Designing a minibinder against a 4'-phosphopantetheinyl transferase domain

The target is a 4'-phosphopantetheinyl transferase domain-containing protein from Bacteroidota.

Target sequence: MIGNDIVDLDLAKVQSNWRRKGYLDKIFCPSEQTLIATANCADEMVWLLWSMKEAAYKIHNRKTGIRNFAPASLACKLTSTHAEVNGSVTVDGQVYFTKTSVLPNYVHTIAAPVCDQLSKISIAIYSQPHHPADYKSMAPGCVSHHGRYLALVY

Starting binder sequence: MTKEEKIKRIEKLFNELGDGEFEMFALFIDENDEDDEPIEIKAVEMIYKELKESYELFKDEYSEEDKKKVEEILKLLKELIEELKQ

Co-folded model of the target and the binder:
């Protein structure tokens, strides 16, 4: 099982006022809030951490059948912040490994229950108006859609 | 249903669906915000548009029970948009 999440950063700015009082406390634990506060770009860090939680939850939900998305309990750690951001998400004693691409227009995170699986994941990202009409025939392992972007991972 | 009741119902339905993207949208319309900031109609319109587009793209992957939940959310969001325009 693999997970992914894509965030259209332009749409996220319109849909979310994460600076609103109480928002960070509902989504992020204190260590994550420190990462946001000390980041070079707080907006990117918010959506990076969010995409990690989403990608990991997609695996956890399919694995366990649990539909309790509690973002503050999906605890993120970052292990490398070079060109691609490596990290992990811990939920209910399970660890999921992540790799995030941060680009000007979107953030995309892939997740796997085994770290070595990350390098084996193939990524296809489409933008409007060029979304495939029949993504199901492509048989992706996980699908994510936000705003202009459709991300398939294999 | 009052505006507040619709918002709580939408939040409940998003939580039951268990999709994190929907949870982000529910946080946007959470009326339990302590600073009493008004809900922006443009944000609600963008949530409606995005959910509708996503639903049409992925609806065959939903159970019949989940389809009913998404369709109820879309109905309530449309009602909220109409109420906020008044």
């Amino acid at each position: 099982m693999i997970g992914n999440d894509i965030v259209d950063l332009d749409l996220a700015k319109v849909q979310s006022n994460w600076r609103r009082k109480g928002y960070l406390d509902k989504i992020f634990c204190p260590s994550e809030q420190t990462l946001i506060a000390t980041a070079n770009c707080a907006d990117e860090m918010v959506w990076l951490l969010w995409s990690m939680k989403e990608a990991a939850y997609k695996i956890h939900n399919r694995k366990t059948g649990i539909r309790n998305f509690a973002p503050a309990s999906l605890a993120c750690k970052l292990t490398s912040t070079h060109a691609e951001v490596n990290g992990s998400v811990t939920v209910d004693g399970q660890v999921y490994f992540t790799k995030t691409s941060v680009l000007p227009n979107y953030v995309h995170t892939i997740a796997a229950p085994v770290c070595d699986q990350l390098s084996k994941i193939s990524i296809a990202i489409y933008s409007q108006p060029h979304h495939p009409a029949d993504y199901k025939s492509m048989a992706p392992g996980c699908v994510s859609h936000h705003g202009r972007y459709l991300a398939l991972v294999y | 249903m009052t505006k507040e009741e619709k918002i709580k119902r939408i939040e409940k339905l998003f939580n039951e669906l268990g999709d994190g993207e929907f949870e982000m949208f529910a946080l946007f319309i959470d009326e339990n915000d302590e600073d009493d900031e008004p809900i922006e109609i443009k944000a609600v319109e963008m949530i409606y548009k995005e959910l509708k587009e996503s639903y049409e793209l992925f609806k065959d992957e939903y159970s019949e029970e989940d389809k009913k939940k998404v369709e109820e959310i879309l109905k309530l969001l449309k009602e909220l948009i109409e109420e906020l325009k008044q």

Every structure and outcome here reflects how a prediction model sees the interface, and none is a laboratory measurement.

Problem. The binder's loop residue G20 makes a backbone hydrogen bond to target E54. What does adding a methyl group, G20A, do?

Solution. Predicted affinity is about the same, so the starting design remains the current lead. A20 rests against target Y57 and K58 instead, and binder L27 reaches target Y23, which may offset the lost bond.

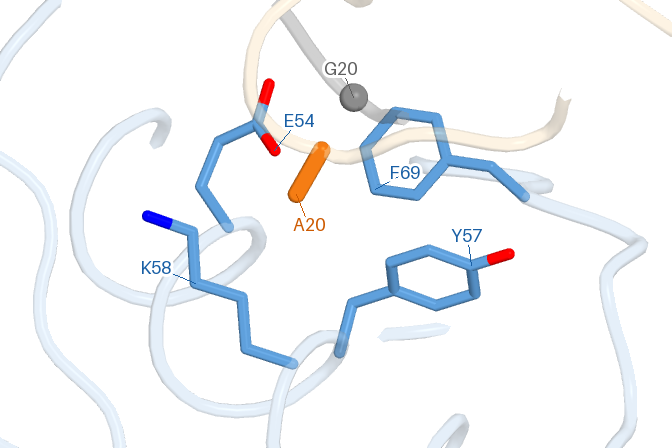
G20A beside target E54, Y57 and K58, with the old side chain gray, the new one orange and target residues blue. The close-ups each come from a single predicted structure, whose polar contacts are dashed; the text goes by what most predictions agree on, which may be fewer bonds.

Problem. In the binder's second helix, E50 lies against target L11 and H146 and hydrogen-bonds to the backbone of G147. What follows from reversing its charge with E50R?

Solution. The variant is predicted to bind more weakly and is set aside. The model cannot place it reliably, but arginine is plausibly too long, or cannot reproduce glutamate's hydrogen bond.

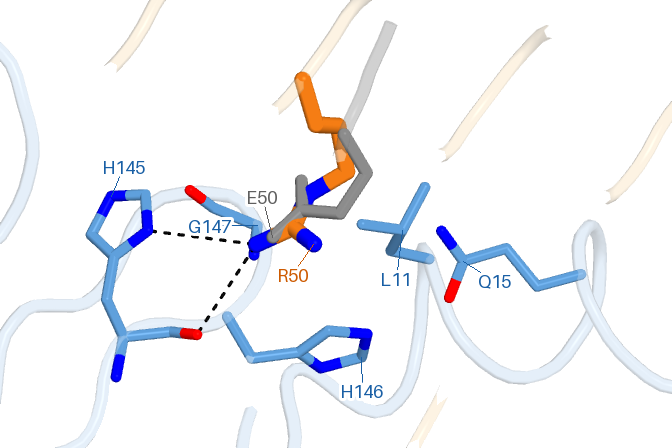
E50R with target L11, H146 and G147.

Problem. M46, in the same binder helix, only grazes target L11, V14 and Q15. How does trimming it with M46A play out?

Solution. Predicted affinity is much higher, and this becomes the current lead. A46 grazes the same residues, while binder F58 and E61 stop nestling against target L150 and Y135, respectively. These contacts do not explain the gain; perhaps a small side chain lets the helix settle more comfortably.

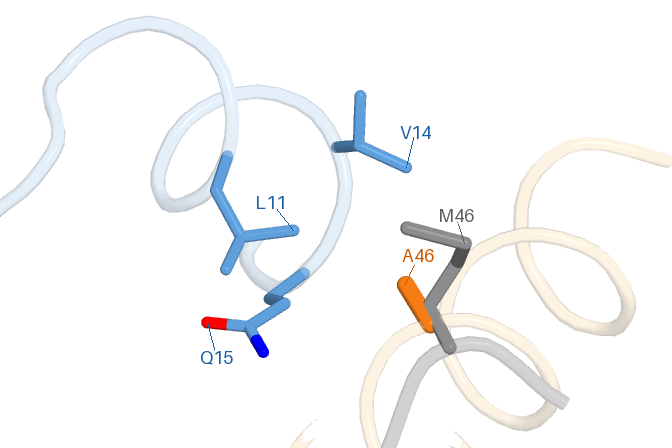
M46A facing target L11, V14 and Q15.

Problem. Binder A46 now sits lightly by target L11, V14 and Q15. Does this largely hydrophobic patch suit the substitution A46L?

Solution. The modelled interaction gets much weaker, so alanine stays. Leucine does press against the patch, and binder E37 meets target R20, but binder I47 loses target Q15. With methionine and leucine both trailing alanine, bulk here probably hinders the helix's fit.

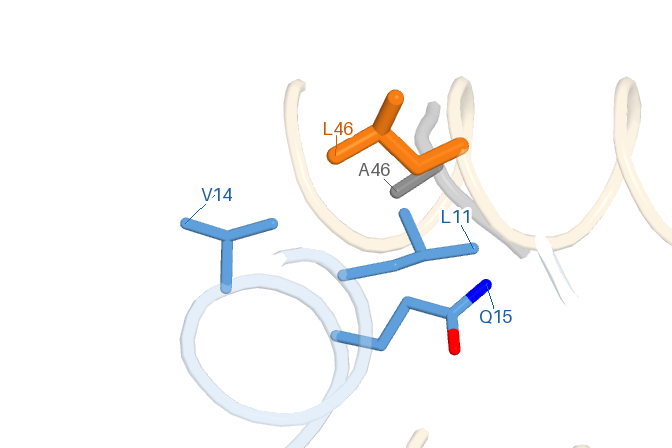
A46L facing target L11, V14 and Q15.

Problem. In the current lead, E50 touches target L11 and H146 and hydrogen-bonds to H145 and the G147 backbone. What if E50L makes it nonpolar?

Solution. This is expected to be a far weaker binder, and E50 is retained. The predicted placement is too uncertain to read, though leucine's inability to form side-chain hydrogen bonds is a likely cause.

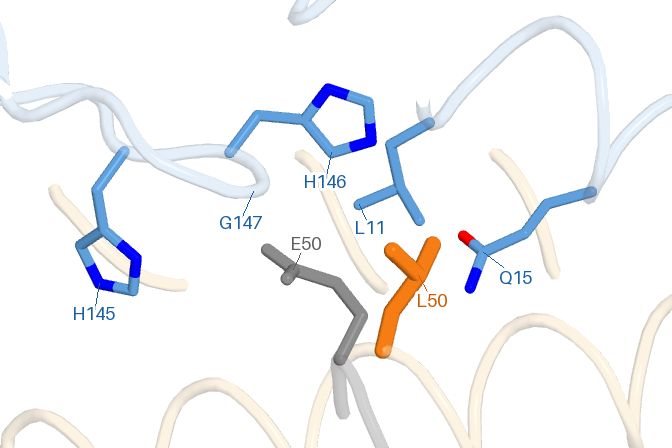
E50L with target L11, H145, H146 and G147.

Problem. The binder's loop residue F28 contacts target S16, Y23 and W47, with a backbone hydrogen bond to R20. How does the larger ring of F28W fare?

Solution. Predicted affinity hardly moves, and the substitution is not kept. W28 lies against target Q15 and S16, suggesting that either aromatic ring can find a resting place here.

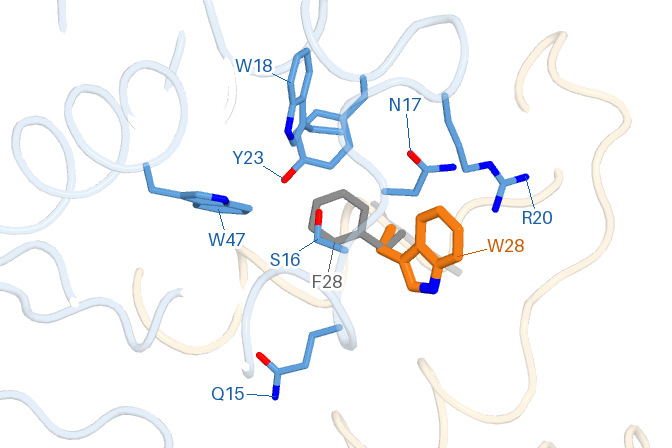
F28W among target Q15, S16, Y23 and W47.

Problem. Nearby in the binder loop, F25 leans on target Q15. What happens with the smaller, more polar side chain of F25T?

Solution. The design is predicted to bind much more weakly, so F25 stays. T25 finds no lasting partner, the binder repositions, and its F28 loses target Y23. The ring at 25 may help hold the loop in place.

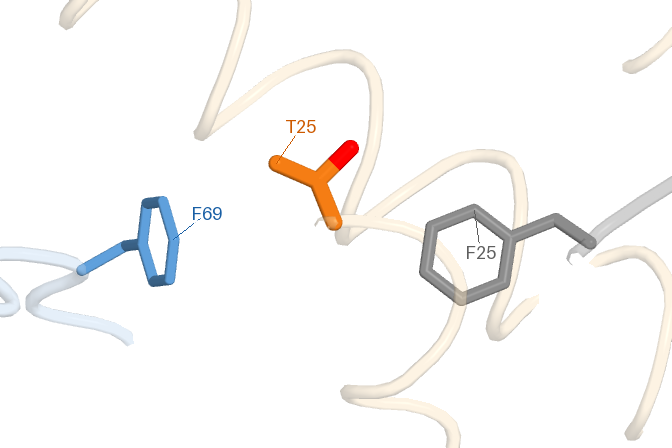
F25T near target F69, with the old binder overlaid on the new pose.

Problem. Binder D33, also in the loop, has no consistent contact with the target. Does removing its charge through D33Q matter?

Solution. The modelled interaction is about as strong as before, and the current lead stands. Q33 likewise stays clear of the target, probably explaining the tie, although binder F25 loses target Q15.

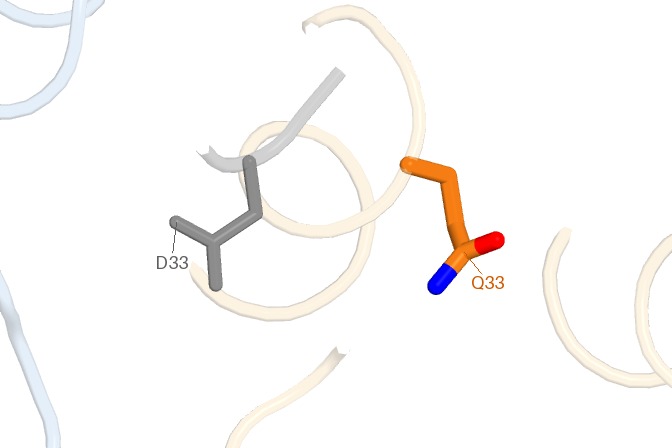
D33Q, with the old binder overlaid on the new pose and no target residue close enough to draw.

Problem. S54, in the binder's second helix, just brushes target H145. What comes of the longer, acidic side chain in S54E?

Solution. This round leaves predicted affinity essentially unchanged, and serine is kept. E54 lies against target H145 and hydrogen-bonds to it, but the cost of taking a charge out of water may cancel the benefit.

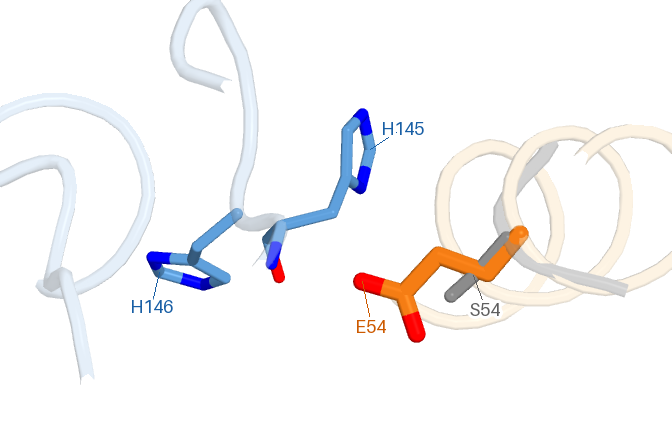
S54E beside target H145 and H146.

Problem. With A46 in place, binder G20 only skims target W50, E54, Y57 and F69. How does G20A behave in this setting?

Solution. It is again expected to bind about equally well, and glycine remains. A20 has no persistent partner, while binder E16 gains a backbone hydrogen bond to target R67. Position 20 seems to contribute little.

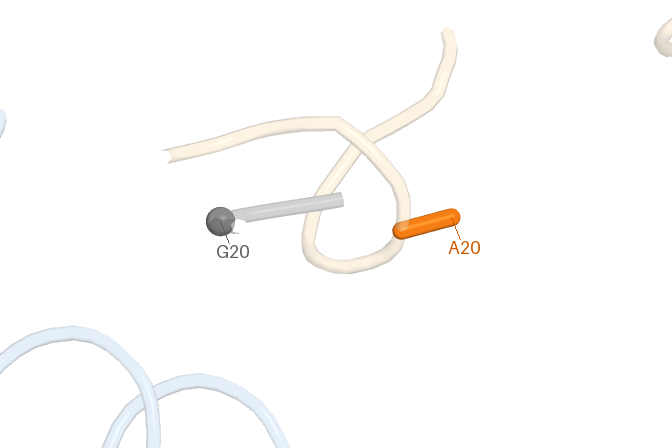
G20A, with the old binder overlaid on the new pose and no target residue within drawing range.

Problem. Its neighbor in the binder loop, D19, holds no stable contact with the target. What would you expect from D19S?

Solution. The variant is predicted to bind more tightly and becomes the current lead. S19 makes only glancing contact with target F69, and the binder sits differently. So faint a contact hardly explains the gain, which may come from altered loop shape or charge.

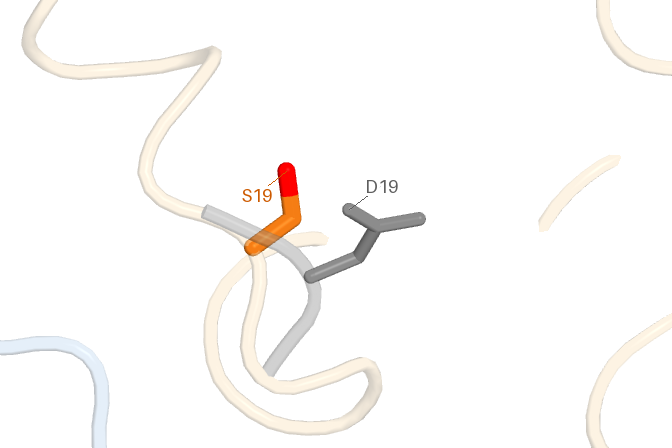
D19S, with no target residue close enough to draw.

Problem. L57, in the binder's second helix, rests on target Y135 and H145. How do these rings respond to L57D?

Solution. Predicted affinity is lower, so leucine stays. D57 falls out of regular contact and the binder moves, its E50 losing the hydrogen bond to target H145 and its F58 losing target V143. A short, charged group probably covers these rings poorly.

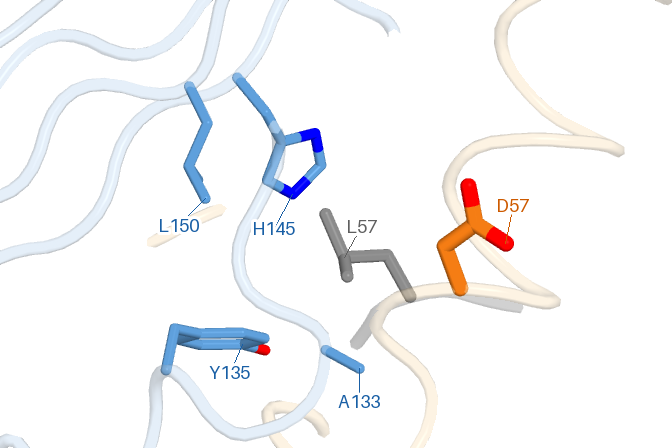
L57D with target Y135, H145 and L150.

Problem. Binder I47, on the same helix, sits against target Q15. What does the more flexible side chain of I47M bring?

Solution. There is no clear change in predicted affinity, and isoleucine is retained. M47 only brushes target Q15, suggesting some latitude at this position.

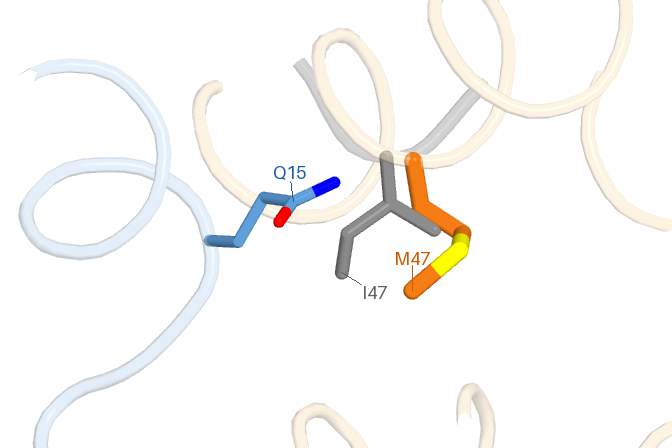
I47M beside target Q15.

Problem. Binder E50 still contacts target L11 and H146 and hydrogen-bonds to H145 and the G147 backbone. What about a shorter, neutral amide, E50N?

Solution. The modelled interaction gets stronger, making this the current lead. N50 keeps target L11 and the G147 bond but gives up H145 and H146. Binder E11 gains a salt bridge to target K26, and binder E16 replaces L17 in a backbone hydrogen bond to target R67. Considering arginine and leucine too, the site appears to prefer a compact polar group that can bond to G147.

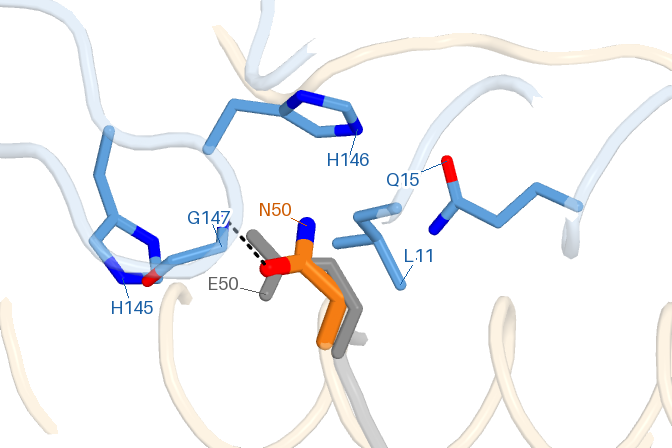
E50N with target L11, H145, H146 and G147.

Problem. Binder L57 continues to cover target Y135 and H145. What is the effect of shortening it with L57V?

Solution. Predicted binding holds about level, and leucine is kept. V57 retains only target Y135, while binder F28 loses target K26 and binder F58 loses target L150. Set beside L57D, this suggests that hydrophobic character matters more than exact size.

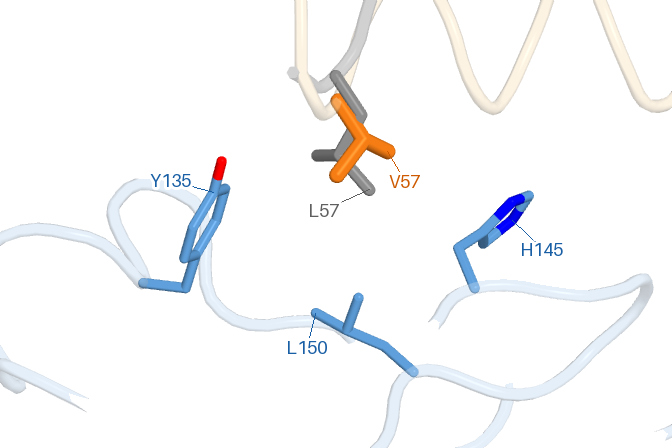
L57V with target Y135, H145 and L150.

Problem. The binder's loop residue D35 has no regular target partner in the current lead. What does a large aromatic substitution, D35W, do?

Solution. The variant is expected to be neither a stronger nor a weaker binder, and is not carried forward. W35 just reaches target R20, probably too lightly to matter, and binder F25 loses target Q15.

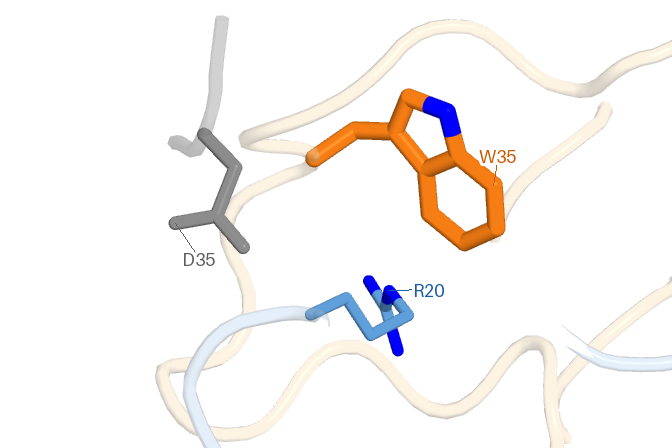
D35W near target R20, with the old binder overlaid on the new pose.

Problem. F58, in the binder's second helix, nestles among target Y135, V143, H145 and L150. How does F58N compare?

Solution. It is predicted to bind more weakly, so phenylalanine stays. N58 hydrogen-bonds to target Y135 but leaves the rest of the patch. Binder L17 gains a backbone hydrogen bond to target R67 and binder D60 meets target K136, while binder E11 loses its salt bridge to target K26. The new contacts apparently cannot replace burial of the ring.

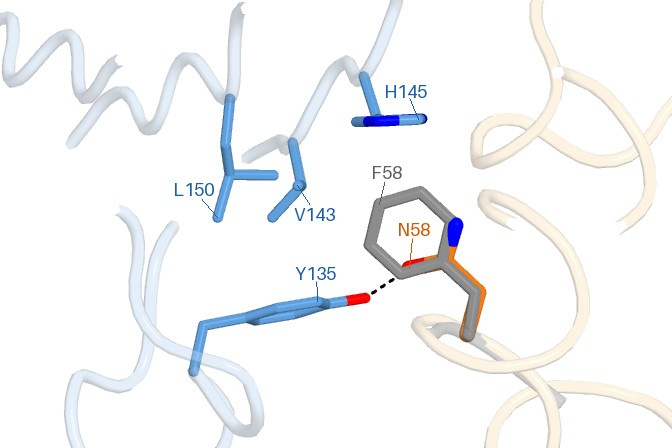
F58N among target Y135, V143, H145 and L150.

The best design overall carries D19S, M46A and E50N, and its predicted affinity is much higher than that of the starting design.

Final binder sequence: MTKEEKIKRIEKLFNELGSGEFEMFALFIDENDEDDEPIEIKAVEAIYKNLKESYELFKDEYSEEDKKKVEEILKLLKELIEELKQ

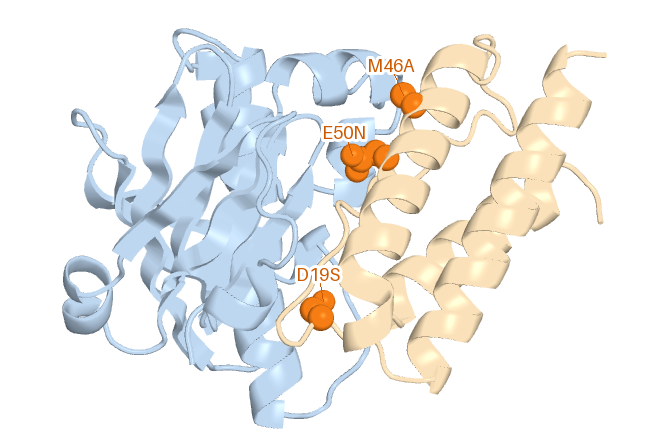
The final complex, with the target pale blue, the binder pale orange and side chains that differ from the start as orange spheres.

What, then, does this target want? The predictions favor an interface carried largely by the binder's second helix. Position 46 does best with a small alanine facing target V14, and position 50 with a compact polar asparagine bonding to the backbone of target G147. Position 57 suits leucine or valine against target Y135, and position 58 suits phenylalanine among target Y135, V143, H145 and L150.

In the binder loop, the predictions favor serine at 19 and phenylalanine at 25, and accept phenylalanine or tryptophan at 28. Binder E11, D60 and D66 form salt bridges with target K26, K136 and R67, respectively, though no round tests them directly. The substitutions to avoid, by these predictions, put bulk at 46, arginine or leucine at 50, or small polar or charged residues at 25, 57 and 58. Added contacts alone are a poor guide to predicted affinity.